# Side-chain replacements in a minibinder against a Paenibacillus methyltransferase

The target is a putative methyltransferase from Paenibacillus, possibly a single domain of it: MGAKPIKRHFFTKDSVKHYSQIQRTGDILPKPARIIVSKDYWSDVGGWRGWETISIYDKKFEDWEYAYAVYDEILRRADPGSVKER

The starting design is a helical minibinder of 92 residues: SEDEEVKRHIEEKAYANLKSNIEYGLSKGISKKEIYKKADETIESLIKEYKSFPPDEQDDPDFIKLANKLKKKLQKLKKKLYKQLLKEFLNQ

The site consists of several target strands and nearby loops. The binder's first helix runs past the target's F10, K17 and D40 toward W51 and W48. Its second helix reaches the target's W48, T53 and Y19.

All structures and binding outcomes here are computational predictions, and none has been measured. Each mutant is built on and compared with the reference, the best design up to that point. Replaced residues always belong to the binder.

## F53M

F53, in helix 2, rests against the target's Y19 and R86. With methionine here, predicted affinity rises, and the mutant becomes the reference.

M53 lies against the target's F10 and Y19, and binder S52 gains a backbone hydrogen bond to target Q21. Binder E5 loses its salt bridge, and H9 its hydrogen bonds. A flexible, nonpolar chain may fit these aromatics well enough to outweigh those losses.

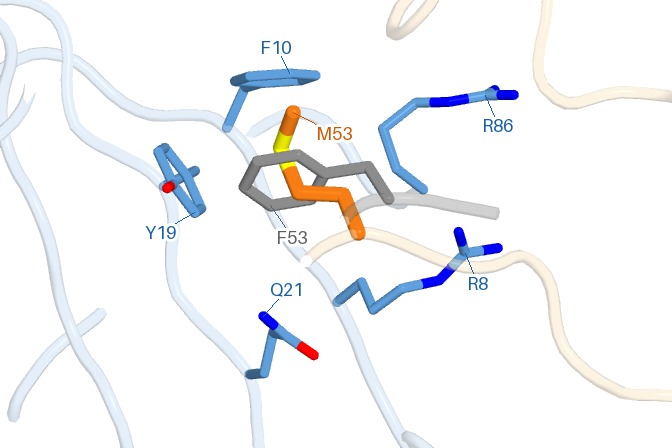
F53M near target R8, F10, Y19, Q21 and R86, with the old side chain gray, the new one orange and target residues blue. Each close-up shows one of several predicted models, with close polar atoms joined by dashes; some don't hold up in repeat predictions, and the text doesn't count them.

## N21Y

N21, in helix 1, touches the target's W48. Tyrosine is expected to make a much weaker binder, and the reference stays.

No reliable bound arrangement emerges. The large ring may be hard to accommodate in the present pose, but there are no contacts to confirm this.

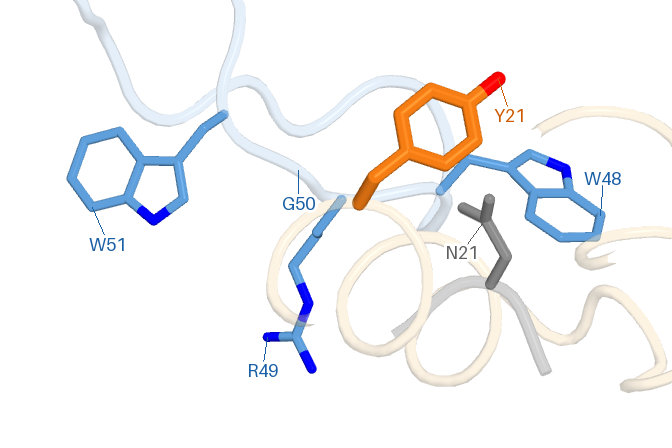
N21Y laid onto the earlier pose, with target W48, R49, G50 and W51.

## E5Y, V6F, N17V and N21Q

In helix 1, E5 and V6 contact the target's F10, and N21 its W48. N17 lies against target G50 and W51, hydrogen bonding to the W51 backbone. Predicted affinity falls sharply, so the set is dropped.

The complex cannot be modelled with confidence. Valine lacks asparagine's hydrogen-bonding amide, and the added rings could crowd F10, but these effects cannot be separated.

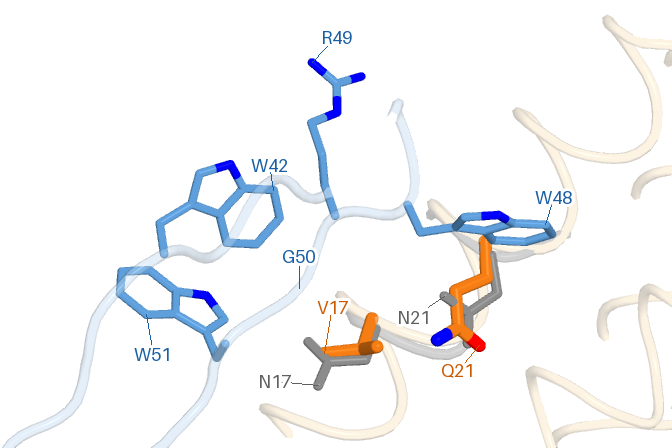
N17V and N21Q laid onto the earlier pose, near target W48, R49, G50 and W51.

## N17D, N21A, Y24F and K38E

N21, Y24 and helix 2's K38 surround the target's W48. Y24 also touches target G47 and hydrogen bonds to the G46 backbone, as N17 does to the W51 backbone. This mutant is expected to be a far weaker binder and is discarded.

Its placement is uncertain. Removing the tyrosine hydroxyl and the asparagine amide may cost backbone hydrogen bonds, although no single replacement can be blamed.

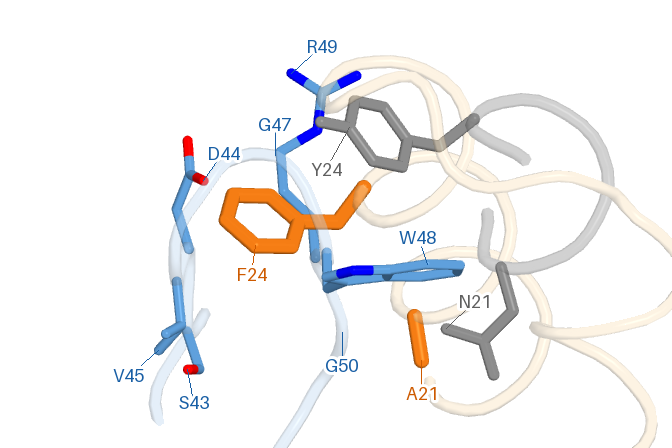
Y24F and N21A laid onto the earlier pose, near target G47, W48, R49 and G50.

## H9Y

In the reference, H9 of helix 1 sits against the target's F10. The tyrosine mutant is expected to be a stronger binder and takes over as the reference.

Y9 keeps that contact, extends to the target's K17 and D40, and hydrogen bonds to D40. Tyrosine probably suits this mixed surface because its ring covers nonpolar atoms while its hydroxyl reaches a carboxylate.

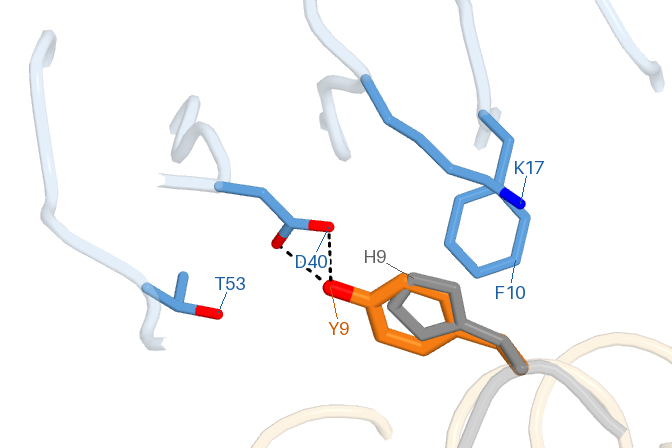
H9Y with target F10, K17, D40 and T53.

## S52E

S52, in helix 2, makes a backbone hydrogen bond with the target's Q21. Glutamate brings a large fall in predicted affinity and is not kept.

E52 has no lasting target contact. Binder E2 now touches target R86, but binder D3 loses its salt bridge to target R8. The longer, charged chain may prevent the close approach that the backbone bond requires.

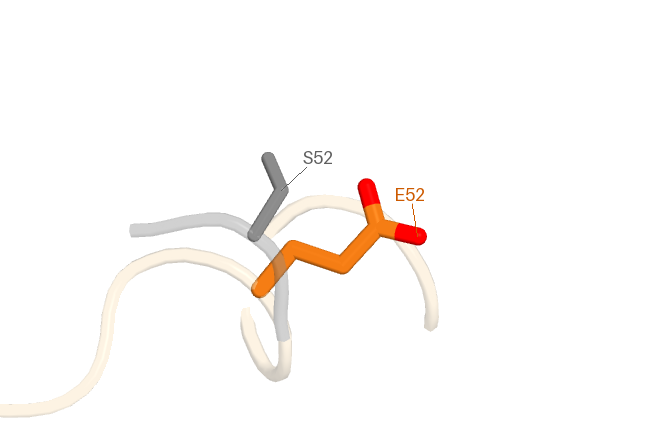
S52E, with no target residue close enough to be drawn.

## K38L

K38 lies against the target's W48. With leucine, predicted affinity drops steeply, and lysine stays.

L38 only grazes target G47. Binder Y24 and I30 both lose W48, and Y24 loses its bond to the target's G46 backbone, although binder N21 gains one to the R49 backbone. A shorter, branched chain apparently fails to support the cluster around the tryptophan.

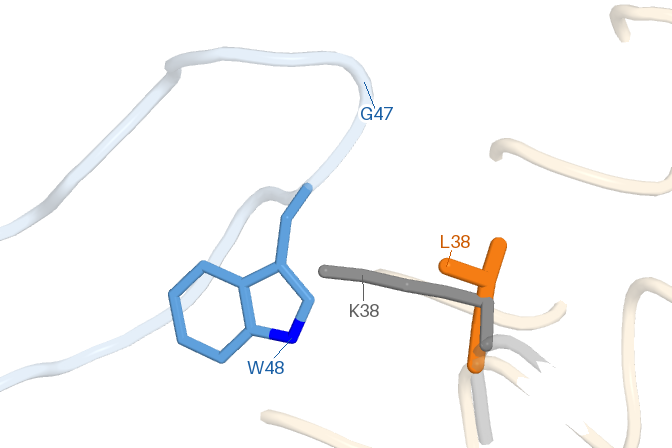
K38L with target G47 and W48.

## Q58P

Q58, in the loop after helix 2, has no persistent contact with the target. The proline mutant is expected to be a weaker binder and is set aside.

P58 just brushes the target's K4. The contacts do not explain the loss, though proline may restrict the loop's shape.

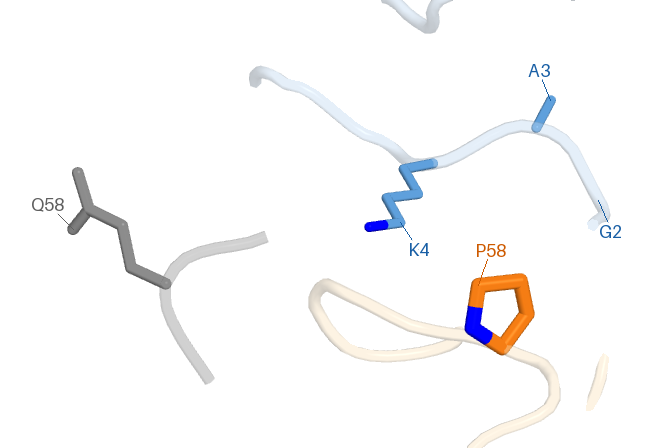
Q58P, with the old binder laid onto the new pose, near target G2, A3 and K4.

## N21Y, P54Y, A67V and K78Q

N21 touches the target's W48, and the backbone of loop residue P54 hydrogen bonds to target R8. A67 and K78, in helix 3, make no steady target contact. Predicted affinity rises, and all these replacements enter the reference.

The pose shifts. Y54 lies along the target's G2, A3, K4 and R8 and hydrogen bonds to R8, while Y21 covers target W48 and R49. V67 and Q78 still lack steady contacts. Binder D3 gains a salt bridge to target K4, and binder V6 and P55 reach target R8 and Q23, respectively.

Engaging the target's N-terminus is a plausible source of the gain, but no replacement is isolated. N21Y alone was strongly unfavorable in the prediction, so its effect evidently depends on context.

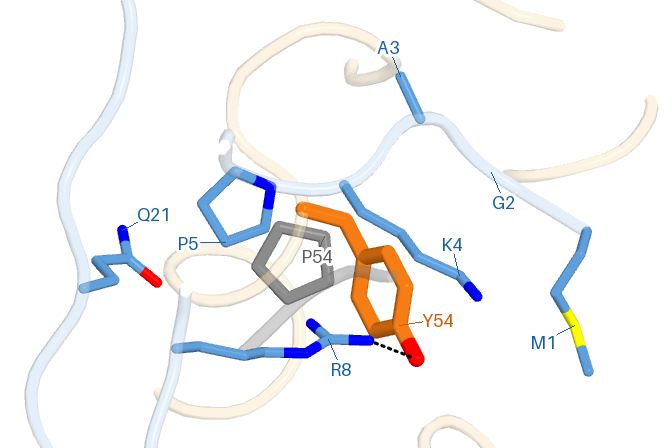
P54Y near target G2, A3, K4 and R8.

## K38M

K38 still contacts the target's W48 in the new reference. Predicted affinity falls with methionine, which is not carried forward.

M38 retains W48, but the binder's distant Y54 and F63 lose target G2. An unbranched chain seems to mimic lysine better than leucine does, yet the local contacts leave the remaining loss unexplained.

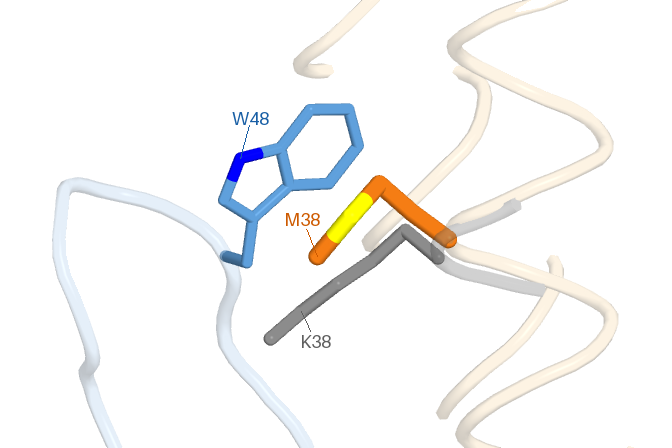
K38M beside target W48.

## E5W, K38M, Y54D and P55T

E5 now touches the target's F10 and forms salt bridges with its K84 and R86. K38 contacts target W48, Y54 target G2 through K4 and R8, and P55 target Q23. The expected result is a much weaker binder, and the reference is unchanged.

W5 touches target F10 and R86 but cannot form salt bridges. M38 keeps W48, T55 hydrogen bonds to the target's A3 backbone, and D54 makes no stable contact. Binder D3, V6 and Y9 also lose contacts. Losing both the charge pairing and the tyrosine's broad surface probably contributes.

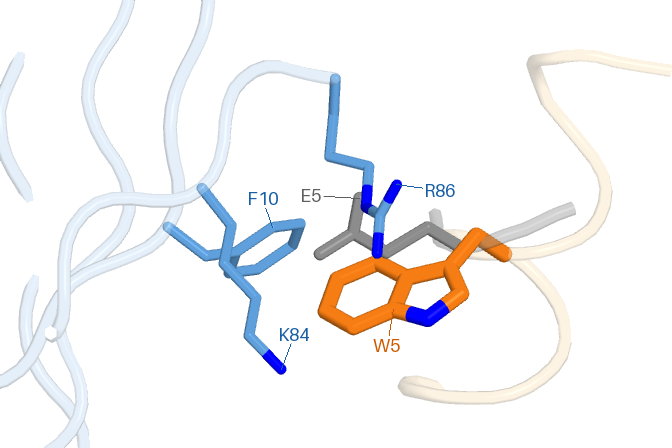
E5W with target F10, K84 and R86.

## S20H, Y21M, K38R and Y54F

S20 hydrogen bonds to the target's R49 backbone. Y21 contacts target W48 and R49, K38 meets W48, and Y54 spans the target's N-terminal segment and bonds to R8. Predicted affinity falls a long way, and none of these is retained.

No dependable pose is found. Even conservative replacements such as K38R and Y54F alter hydrogen bonding, but their individual effects here are unknown.

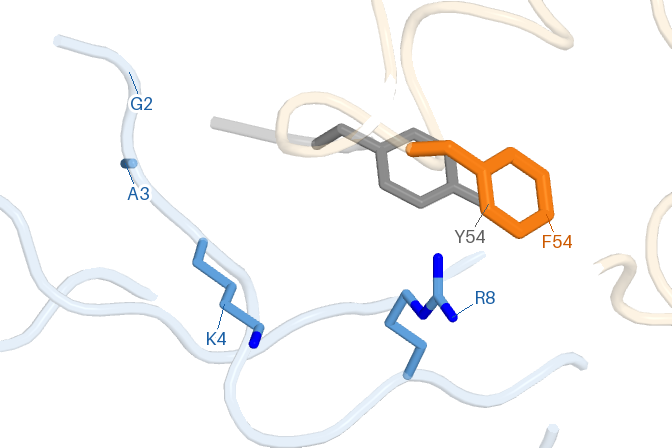
Y54F with target G2, A3, K4 and R8.

## E2I, E5T, S52G and M53A

E2 forms salt bridges with the target's R8 and R86, and E5 with its K84 and R86. The S52 and M53 backbones bond to target Q21 and R8, respectively, and M53 contacts target F10 and Y19. A far weaker binder is expected, so the reference stands.

The model settles on no trustworthy complex. Removing acidic groups and most of the methionine side chain together plausibly undermines this end of the interface.

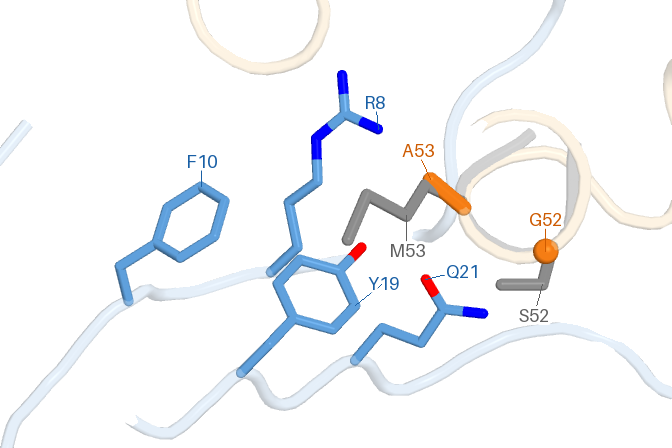
M53A and S52G laid onto the earlier pose, with target R8, F10, Y19 and Q21.

## E57M

Loop residue E57 lies against the target's G2 and A3. Methionine lowers predicted affinity and is rejected.

M57 keeps only A3. Binder Y54 and F63 lose target G2, and binder D3 loses its salt bridge to target R8. Glutamate may help position the target's N-terminal segment, perhaps because that region is positively charged.

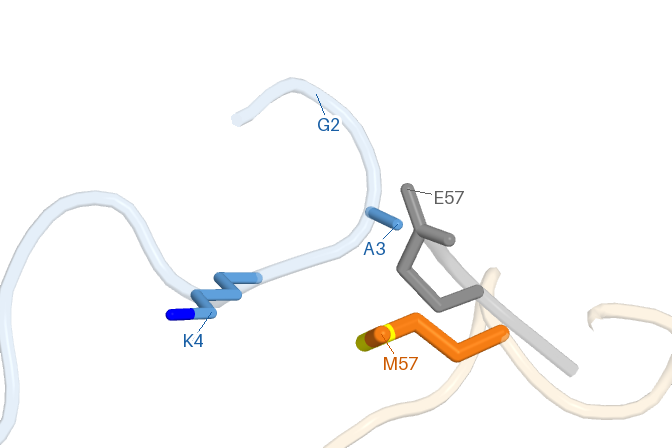
E57M with target G2, A3 and K4.

## E5Q, G25L, M53V and E57F

E5 pairs with the target's K84 and R86, and G25 of helix 1 skims target W48. M53 contacts target R8, F10 and Y19, and E57 target G2 and A3. The fall in predicted affinity is large, and the set is abandoned.

There is no credible pose to inspect. Lost charge, added bulk near W48 and valine's shorter reach are all possible causes.

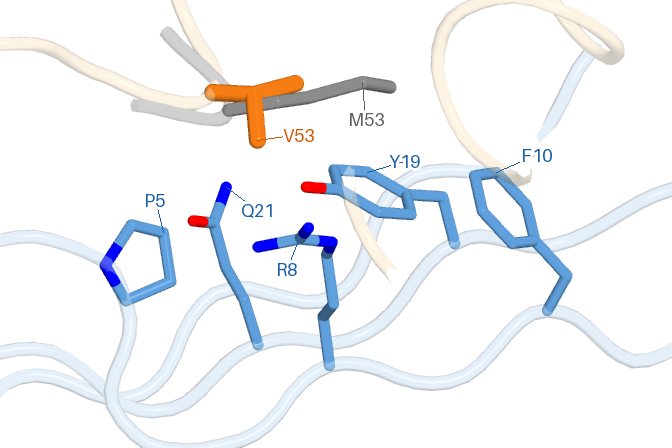
M53V near target R8, F10, Y19 and Q21.

## L66R

L66, in helix 3, touches the target's M1. The arginine mutant is expected to be a weaker binder, so leucine remains.

R66 finds no steady partner. Binder D3 loses its salt bridges to target K4 and R8, and binder Y54 loses target G2. A positive side chain is probably a poor match for a methionine in a basic segment.

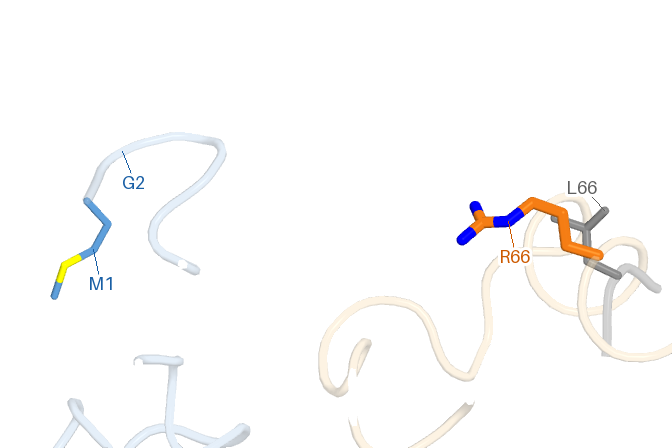
L66R with target M1 and G2.

## E5Q, Y9R, A16P and E57K

E5 pairs with the target's K84 and R86, and Y9 contacts its F10, K17 and D40. A16 lightly touches target W51, while E57 meets target G2 and A3. Predicted affinity falls greatly, and the mutant goes no further.

The bound arrangement is unresolved. Proline may disrupt helix 1, and the other replacements make the binder more positive near basic target residues. Either could matter.

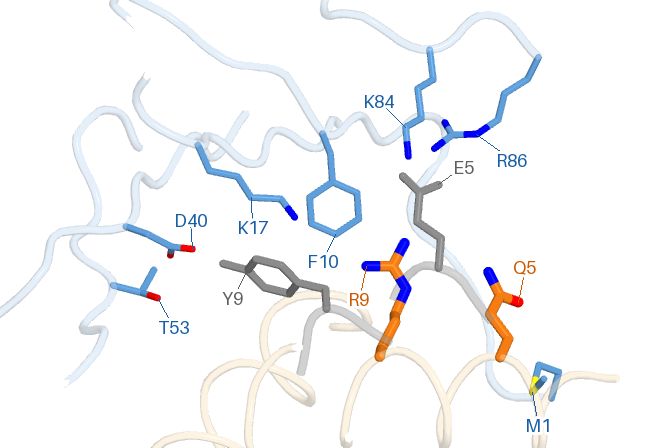
Y9R and E5Q laid onto the earlier pose, near target F10, K17, D40, K84 and R86.

## E5V

E5 combines contact with the target's F10 and salt bridges to its K84 and R86. With valine, a weaker binder is expected, and glutamate is kept.

V5 preserves the F10 contact but neither salt bridge. Binder D3 and Y54 also lose polar bonds to target R8, and Y54 loses target G2. This suggests that the carboxylate contributes something nonpolar packing cannot supply.

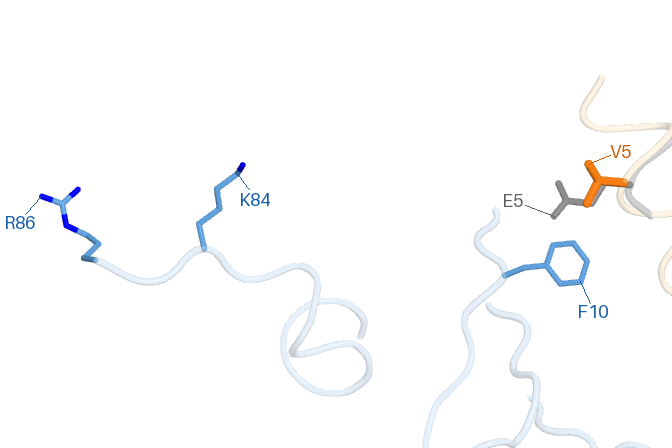
E5V with target F10, K84 and R86.

## The final design and what the target wants

The best design overall carries H9Y, N21Y, F53M, P54Y, A67V and K78Q: SEDEEVKRYIEEKAYANLKSYIEYGLSKGISKKEIYKKADETIESLIKEYKSMYPDEQDDPDFIKLVNKLKKKLQKLQKKLYKQLLKEFLNQ

It is expected to be a much stronger binder than the starting design, and its interface is modelled with confidence.

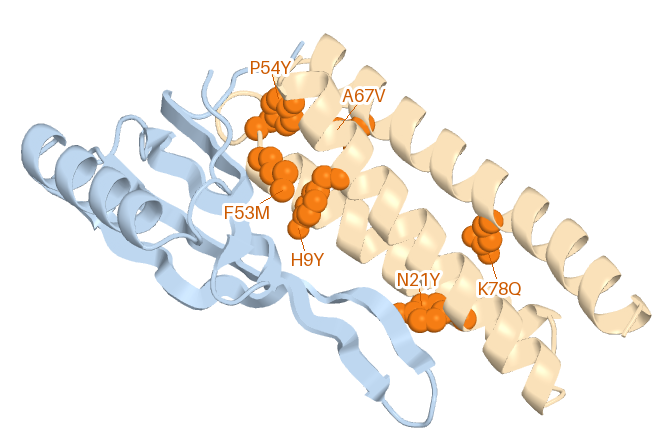
The whole final complex, with the target pale blue, the binder pale orange and side chains that differ from the start as orange spheres.

The predictions favor an acidic beginning to the binder's first helix, where E2, D3 and E5 pair with the target's K4, R8, K84 and R86. Around the target's F10, they favor tyrosine at binder position 9, which also bonds to target D40, and methionine at 53, which also meets target Y19.

Further along, binder K13 pairs with target D40, while the polar N17, S20 and Y24 bond to the target's backbone, though none was tested alone. The target's W48 is enclosed by binder Y21, Y24, I30 and K38. Lysine is preferred at 38 over methionine and especially leucine, and tyrosine at 21 is supported only alongside its companion replacements.

The target's N-terminal segment is met by the binder's aromatic Y54, acidic E57 and nonpolar F63 and L66. Nearby, the predictions favor keeping the small serine at binder position 52. They argue against glutamate there, proline at 58, arginine at 66, and trading the acids at 5 or 57 for nonpolar side chains.